An antibody Fv against a Rap1a immunity protein domain

The binder covers a largely helical face of a Rap1a immunity protein domain-containing protein from Alphaproteobacteria, along with the target's C-terminal tail. All structures and binding effects described here are computed predictions, not laboratory measurements.

Target: MRSVLIAAIATAGITGAAQADNYKAMDLMSPCQEADNSARWGEAAETECEQYINGFVAALKATGNAGAGSMICPPEQNTPDEVRWAFMRWVHQDFSPRREMHASEALMETMKEAFPCN

Starting design: VH: EVQLVESGGGLVKPGGSLKLSCTASGFTFSNYDMSWVRQTPEKRLEWVAFINLNGSIKYYPDTVKGRFTISRDNAENTLYLQMSSLKSEDTAIYYCARELRYSFDYWGLGTTLTVSS VL: DIQMTQSPSSLSASLGGRVTITCKASQDILKFVAWYQHKPGKGPRLLIHYTNRLQPGIPSRFSGSGSGRDYSFSISNLEPEDVATYYCLQSLILYSFGAGTKLELK

Computed backbone of the complex, before any changes:
């Protein structure tokens, strides 16, 4: 039932909660970029980047916000690599404001643009 | 096998309009972002339009923004480029290109547009 | 806009030899570089994406490397079918191609 979402009251409550997490897109960008440098240099960064992305995608699926009937259809193969590349590219397309977004908000916008459902 | 076949090129006077088509086969067209890329007479490659898999997002370089419109019909496996206010510098071979991992992994053979007075 | 400065514009090399083509970006492009082979009458062919990842079916004598703004593409053990024009592409911010390098055999 989507008609209740027209009420602006829900958006005001949501905006007040958004400041609890300071992990920004630029904070995720560093390990995600480093993961591609080499196997020797990228092992710890690859783990941090992959774990964040995999947790984000799993949360979208678990809450019914990813897959058929939703706005986002994550890639079926090579998910952490495909999302990482999309994220790095998306942030850099408007770098100054996007690097300051919360990492999860930047990933959400990335997924909407790169992996919409058909 | 992946195939992309462009059509609709021709000779047009400056200020004119033309619509290019690209028919796709050998893959699930609706799963891929698509672009148009052109090769100028000087043999330079220039990207001219992007559309994501469901058509909700489109990008253009400043050189064609406002004059070119990319669109797609996923039911017909067809990509389009509507061009208007054509200039002599739009003369090129126009390629339909499939995007994978932010690269153009398959291209057609191209269709030629000539803009001449 | 990101400019890609490709060099050299042309080169000539012997069968079995090795050539290297470079592209320099006007800013850091985070390894979002692809390399294309283009022969007359055909569409361009993707050889390498994301700096050094070979496309399926592309021989290992093709290679790429680089970081930041500076990227290189090499062909070893040159064969007659390698006669073509080669282009780099950046894809971090929209898309920009290098001007191309025409490869000929001596």
């Amino acid at each position: 039932m989507r008609s209740v979402l027209i009420a602006a009251i829900a958006t005001a409550g949501i905006t007040g909660a958004a400041q609890a997490d300071n992990y920004k897109a630029m904070d995720l960008m560093s390990p995600c970029q480093e993961a591609d440098n080499s196997a020797r240099w990228g092992e710890a960064a690859e783990t941090e980047c992959e774990q964040y992305i995999n947790g984000f995608v799993a949360a979208l699926k678990a809450t019914g916000n990813a897959g058929a009937g939703s706005m986002i259809c994550p890639p079926e193969q090579n998910t952490p690599d495909e999302v990482r590349w999309a994220f790095m590219r998306w942030v850099h397309q408007d770098f100054s404001p996007r690097r300051e977004m919360h990492a999860s908000e930047a990933l959400m916008e990335t997924m909407k643009e790169a992996f919409p459902c058909n | 096998e992946v195939q992309l076949v462009e059509s609709g090129g021709g000779l047009v006077k400056p200020g004119g309009s033309l619509k290019l088509s690209c028919t796709a086969s050998g893959f699930t067209f609706s799963n891929y972002d698509m672009s148009w890329v052109r090769q100028t007479p000087e043999k330079r490659l220039e990207w001219v339009a992007f559309i994501n898999l469901n058509g909700s997002i489109k990008y253009y370089p400043d050189t064609v923004k406002g004059r070119f419109t990319i669109s797609r019909d996923n039911a017909e496996n067809t990509l389009y480029l509507q061009m208007s206010s054509l200039k002599s510098e739009d003369t090129a071979i126009y390629y339909c290109a499939r995007e994978l991992r932010y690269s153009f992994d398959y291209w057609g053979l191209g269709t030629t547009l000539t803009v001449s007075s | 806009d990101i400019q890609m400065t490709q060099s050299p514009s042309s080169l000539s090399a012997s069968l079995g030899g090795r050539v290297t083509i470079t592209c320099k970006a006007s800013q850091d492009i985070l390894k979002f570089v692809a390399w294309y082979q283009h022969k007359p009458g055909k569409g361009p062919r993707l050889l390498i994406h994301y700096t050094n990842r070979l496309q399926p079916g592309i021989p290992s004598r093709f290679s790429g490397s680089g970081s930041g703004r500076d990227y290189s593409f090499s062909i070893s053990n040159l064969e007659p079918e390698d006669v073509a024009t080669y282009y780099c592409l950046q894809s971090l911010i929209l898309y920009s191609f290098g001007a191309g390098t025409k490869l000929e055999l001596k």

Numbering is sequential along each chain. Binder residues are marked VH or VL, and unmarked residues are the target's. Each round mutates the incumbent, the best design so far.

1. Q: Glycine goes in place of VL Phe32, isoleucine in place of VL Arg53 and arginine in place of VL Ile93. The phenylalanine lies against Trp85, Met88 and Arg89, the old arginine pairs with Asp36, and the old isoleucine touches His92. Is this variant predicted to bind worse than the incumbent?
A: Yes, far worse, so the starting design stays. No reliable pose emerges. Losing an aromatic ring and a salt bridge together may be responsible.

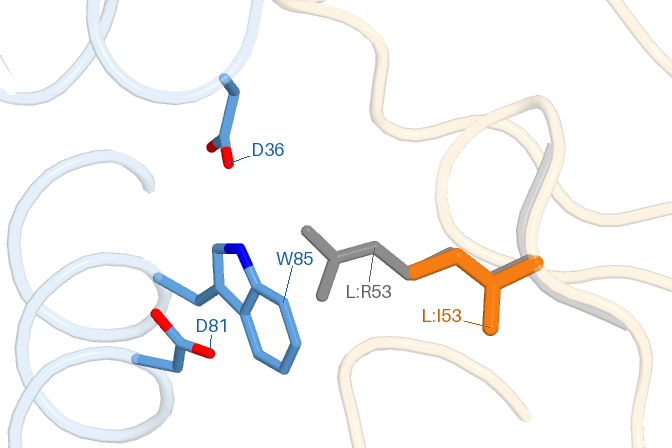
VL Arg53 to isoleucine, overlaid on the earlier pose near Asp36, Asp81 and Trp85, with the old side chain gray, the new one orange and target residues blue. These views use one predicted model apiece and draw its polar contacts as dashes; only those that persist from model to model count as bonds in the text.

2. Q: VH Leu53, in CDR-H2, rests on Pro116 and Asn118. Would arginine in its place improve predicted binding?
A: Yes, greatly, and this becomes the incumbent. The arginine keeps the Pro116 contact and hydrogen-bonds to the Ala114 backbone, while VH Asn52 gains a bond to the Glu113 backbone. A long hydrogen-bond donor seems to suit these exposed carbonyls.

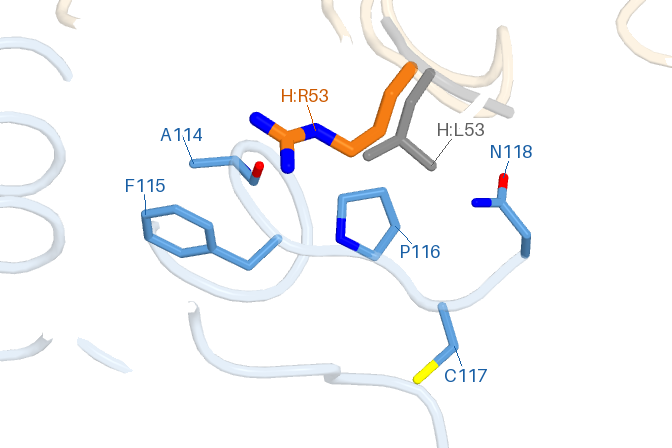
VH Leu53 to arginine, beside Ala114 through Asn118.

3. Q: VH Asn54 touches Pro116, VL Lys31 grazes Asp36, and VL Leu92 sits against Arg89 and His92. Do lysine, arginine and isoleucine in their respective places give better predicted affinity?
A: No, much poorer, and the incumbent stays. The isoleucine adds contact with Gln93, but the other new side chains only brush the target. VH loses hydrogen bonds to Asn118 and Glu113, so a loosened hold on the tail may explain the result.

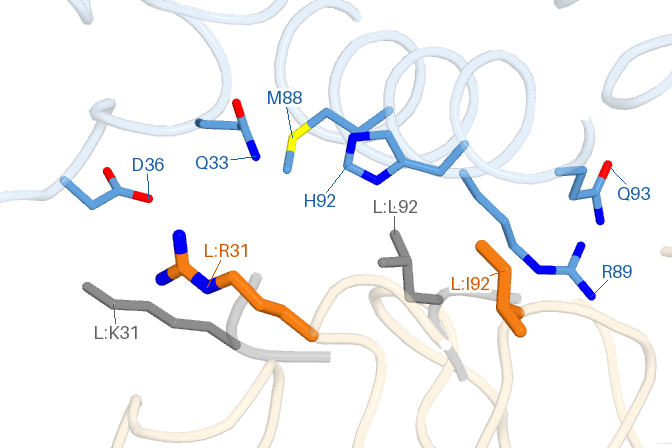
VL Leu92 to isoleucine and VL Lys31 to arginine, near Gln33, Asp36, Arg89, His92 and Gln93.

4. Q: Take histidine in place of VH Arg101, phenylalanine in place of VL Leu30 and lysine in place of VL Arg53. The arginines pair with Glu82 and Asp36 respectively, both touching Trp85, and the leucine meets Gln33 and His92. Before this is ordered, is it expected to hurt binding?
A: No, it is predicted to help, and all three are carried forward. In a shifted pose, VH His101 hydrogen-bonds to Asp81 and Trp85, VL Phe30 meets His92 and Phe95, and VL Lys53 lies against Asp36 and Trp85. VH Arg53 leaves Ala114 to pair with Glu82, and VH Asn54 bonds to the Pro116 backbone. Added aromatic packing and relief of the old VL arginine's repulsion with Arg84 may both contribute.

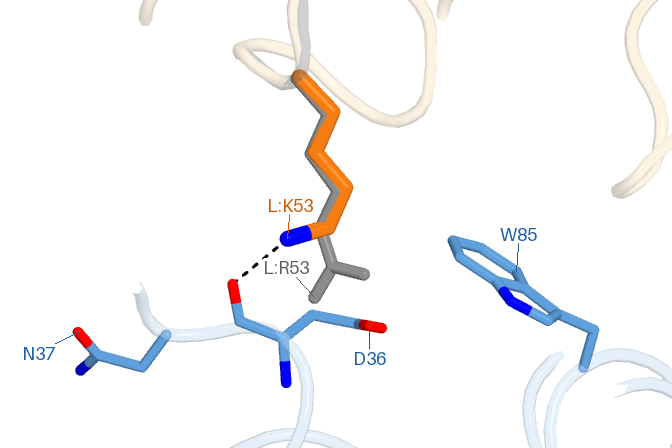
VL Arg53 to lysine near Asp36, Asn37 and Trp85, with the old binder overlaid on the new pose.

5. Q: In CDR-H3, VH His101 bonds to Asp81 and Trp85, while VH Tyr102 lies across Trp85, Ala86 and Arg89. With asparagine and tryptophan in their respective places, which is predicted to bind more strongly, variant or incumbent?
A: The incumbent, by far. The tryptophan keeps the same neighbours, but the asparagine lacks the histidine's hydrogen bonds, and the VH Arg53 salt bridge disappears. Those polar losses are a plausible cause, though the bulkier ring may share the blame.

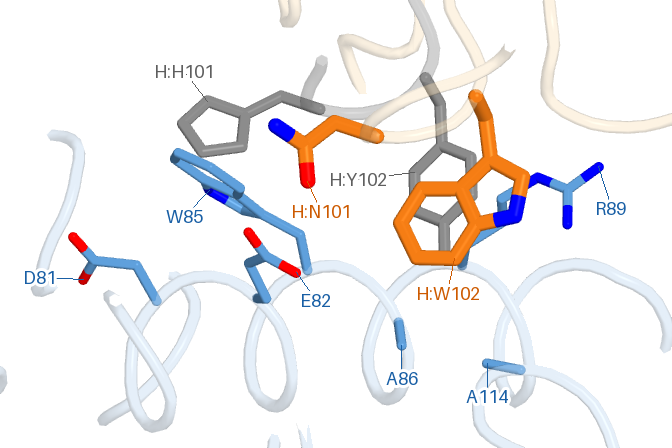
VH His101 to asparagine and VH Tyr102 to tryptophan, near Asp81, Glu82, Trp85, Ala86 and Arg89.

6. Q: VH Tyr59 and VL Tyr95 now only skim Glu113 and Arg89, respectively. Is a variant with leucine in place of each predicted to bind worse?
A: No, better, and both leucines are kept. Neither holds a lasting contact, but VH Asn31 gains a hydrogen bond to Gln77 and VH Ser56 reaches Asn118. The benefit seems indirect, perhaps because smaller side chains let the loops settle.

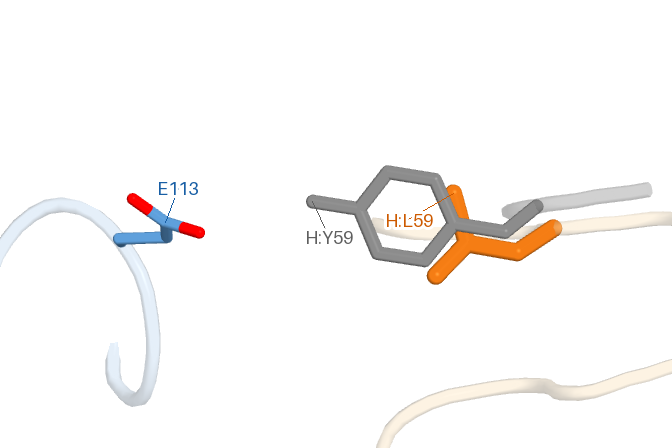
VH Tyr59 to leucine, with Glu113.

7. Q: VH Arg53 pairs with Glu82, VH Asn54 bonds to Pro116 and Asn118, and VH Tyr102 covers Trp85, Ala86 and Arg89. Would tyrosine, aspartate and phenylalanine in their respective places improve predicted binding?
A: No, it is a large setback, with no dependable pose, and the incumbent stays. Removing a positive charge and adding a negative one probably suits this acidic region poorly. The phenylalanine's own effect cannot be separated out.

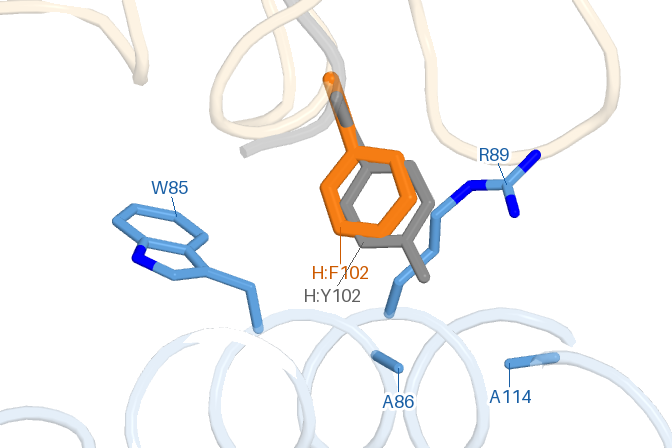
VH Tyr102 to phenylalanine, near Trp85, Ala86, Arg89 and Ala114.

8. Q: Serine goes in place of VH Asn54, which holds the tail, glutamate in place of VL Phe30, which meets His92 and Phe95, and phenylalanine in place of VL Lys53, now paired with Asp36. Is predicted affinity better?
A: No, far poorer, so none is kept. The serine scarcely reaches the tail, the glutamate retains His92 but loses Phe95, and the new phenylalanine packs without a salt bridge. Any of these losses could matter.

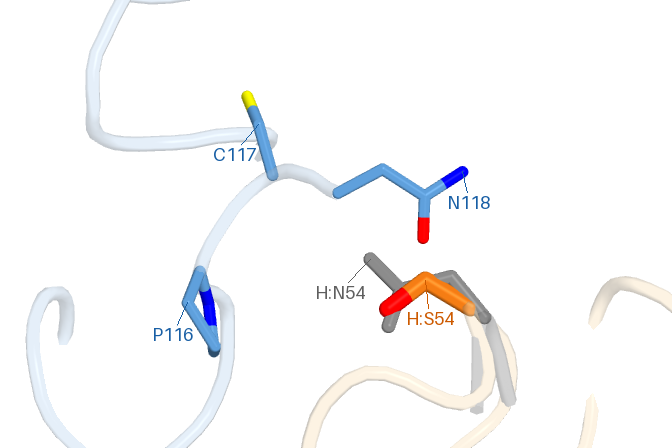
VH Asn54 to serine, beside Pro116, Cys117 and Asn118.

9. Q: VL Leu92, in CDR-L3, sits against His92 and Gln93, with its backbone bonded to Arg89 and Gln93. Is tyrosine in its place expected to hurt binding?
A: Yes, predicted binding suffers badly, and the leucine stays. The tyrosine keeps those contacts and even bonds to the His92 backbone. However, VL Phe30 loses Phe95, VL Tyr50 loses Gln33, VH Ser56 loses Asn118, and VL Lys53 approaches the like-charged Arg84. A local gain apparently unsettles the wider fit.

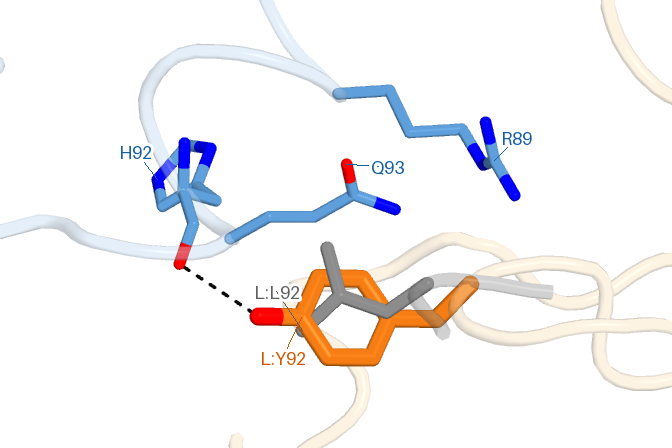
VL Leu92 to tyrosine, near Arg89, His92 and Gln93.

10. Q: Consider tyrosine in place of VH Arg53, the partner of Glu82, and arginine in place of VL Phe30, which contacts His92 and Phe95. Does the variant or the incumbent have stronger predicted binding?
A: The incumbent, by a wide margin. The model cannot place the variant with confidence, plausibly because it gives up both a salt bridge and aromatic packing.

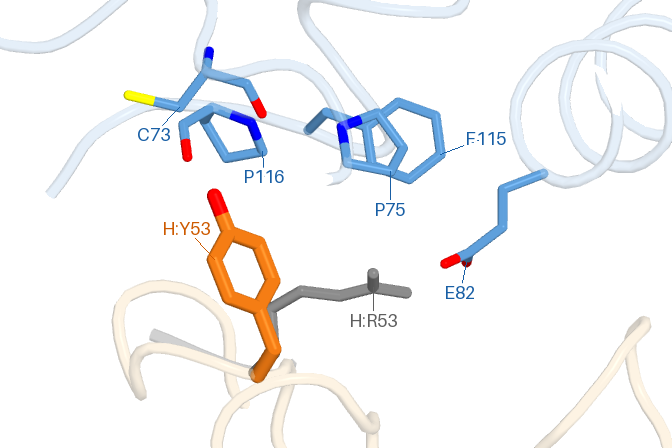
VH Arg53 to tyrosine, overlaid on the earlier pose near Pro75, Glu82, Phe115 and Pro116.

11. Q: VH Tyr102 and VL Phe32 both press on Trp85 and Arg89. With serine and glutamate in their respective places, is predicted binding worse?
A: Yes, much worse, and both are dropped. The pose is uncertain. Neither a small polar group nor a carboxylate is likely to cover this helix as the rings do.

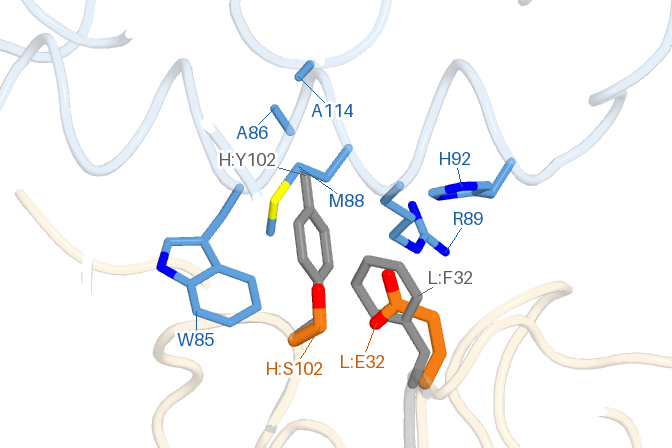
VL Phe32 to glutamate and VH Tyr102 to serine, overlaid on the earlier pose near Trp85, Ala86, Met88 and Arg89.

12. Q: VH Asn54 bonds to the tail, VL Phe32 and VL Tyr50 both contact Trp85 and Met88, and the tyrosine also bonds to Gln33. Would phenylalanine, glycine and tryptophan in their respective places improve predicted binding?
A: No, it falls sharply, and the incumbent stays. No trustworthy pose is found. Glycine probably leaves a gap over the helix, though the other mutations may also interfere.

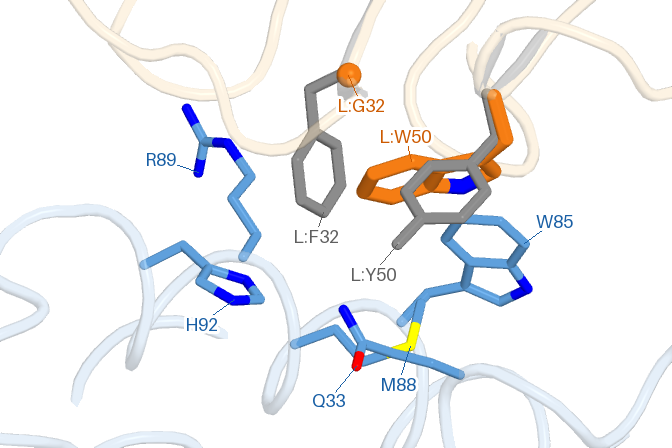
VL Tyr50 to tryptophan and VL Phe32 to glycine, overlaid on the earlier pose near Gln33, Trp85, Met88 and Arg89.

13. Q: VH Asn31, in CDR-H1, hydrogen-bonds to Gln77. Does glutamine in its place give better predicted affinity?
A: No, about equal, so asparagine stays. The longer amide bonds to Glu76 instead while still touching Gln77, apparently an even trade.

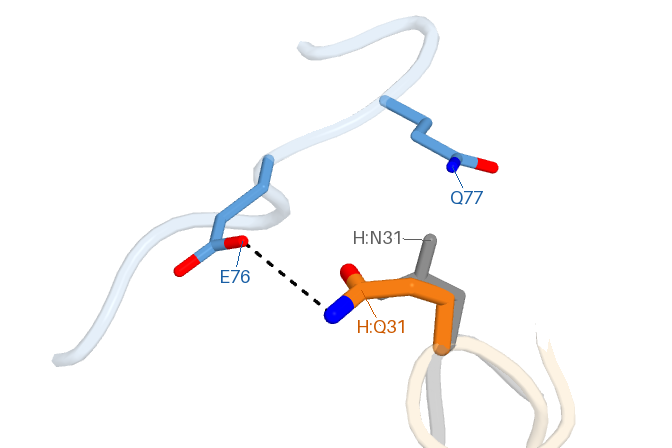
VH Asn31 to glutamine, beside Glu76 and Gln77.

14. Q: VH Ser56 touches Asn118, VH Ile57 touches Pro116, and VL Phe30 meets His92 and Phe95. Are leucine, arginine and tryptophan in their respective places expected to hurt binding?
A: No, the prediction is essentially neutral, and the incumbent stays. The leucine spans Pro116 to Asn118, and the tryptophan keeps the phenylalanine's partners. The arginine pairs with Glu113 but sits near Arg89, while VH Asn54 loses Asn118. Gains and losses seem to cancel.

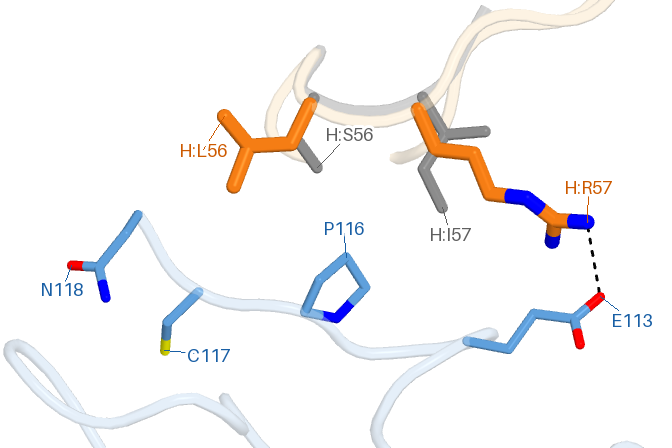
VH Ser56 to leucine and VH Ile57 to arginine, near Glu113, Pro116, Cys117 and Asn118.

15. Q: Serine goes in place of VH Asn31, which bonds to Gln77, and arginine in place of VH Tyr102, which covers Trp85, Ala86 and Arg89. Which is predicted to bind more strongly, variant or incumbent?
A: The incumbent, by far. The variant has no convincing pose. Putting a positive charge beside Arg89 instead of a ring is a likely cause, though the serine may contribute.

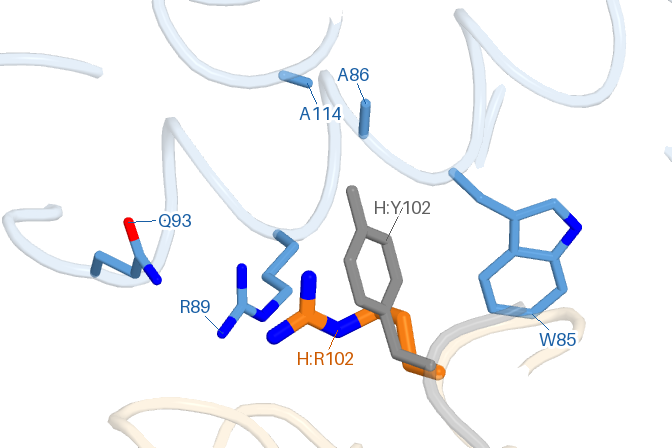
VH Tyr102 to arginine, overlaid on the earlier pose near Trp85, Ala86, Arg89 and Gln93.

The best design comes from round 6 and is predicted to bind far better than the start, with a confidently modelled interface. It carries VH Arg53, VH Leu59, VH His101, VL Phe30, VL Lys53 and VL Leu95.

Final design: VH: EVQLVESGGGLVKPGGSLKLSCTASGFTFSNYDMSWVRQTPEKRLEWVAFINRNGSIKLYPDTVKGRFTISRDNAENTLYLQMSSLKSEDTAIYYCARELHYSFDYWGLGTTLTVSS VL: DIQMTQSPSSLSASLGGRVTITCKASQDIFKFVAWYQHKPGKGPRLLIHYTNKLQPGIPSRFSGSGSGRDYSFSISNLEPEDVATYYCLQSLILLSFGAGTKLELK

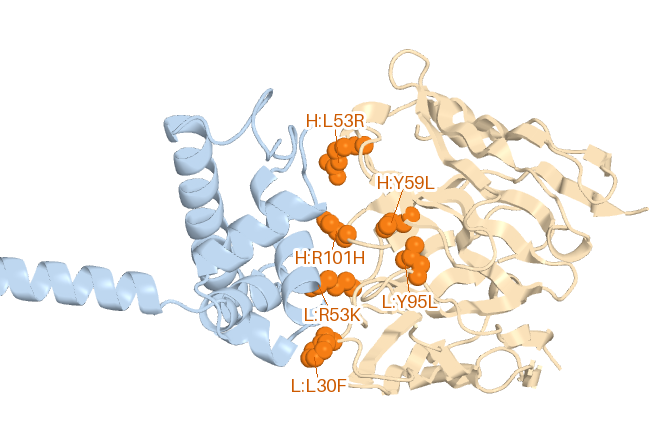
The whole final complex, with the target pale blue, the binder pale orange and side chains that differ from the start as orange spheres.

The predictions favor aromatic cover for the helix running from Trp85 to His92. VH Tyr102, VL Phe32 and VL Tyr50 surround Trp85, while phenylalanine, or perhaps tryptophan, at VL position 30 meets His92 and Phe95. VL Leu92 fits against His92 and Gln93.

Around that core, they favor positive charges and hydrogen-bond donors: VH Arg53 for Glu82, VL Lys53 for Asp36, VH His101 for Asp81, VH Asn54 for the tail and an amide at VH position 31 for Glu76 or Gln77.

They disfavor tyrosine at VL position 92 and designs that replace the core rings with small or charged residues, remove the salt bridges, or alter VH Asn54 or VH Tyr102. Only VH Arg53, VL Tyr92 and VH Gln31 are tested alone, so the other preferences are inferences from combined mutations.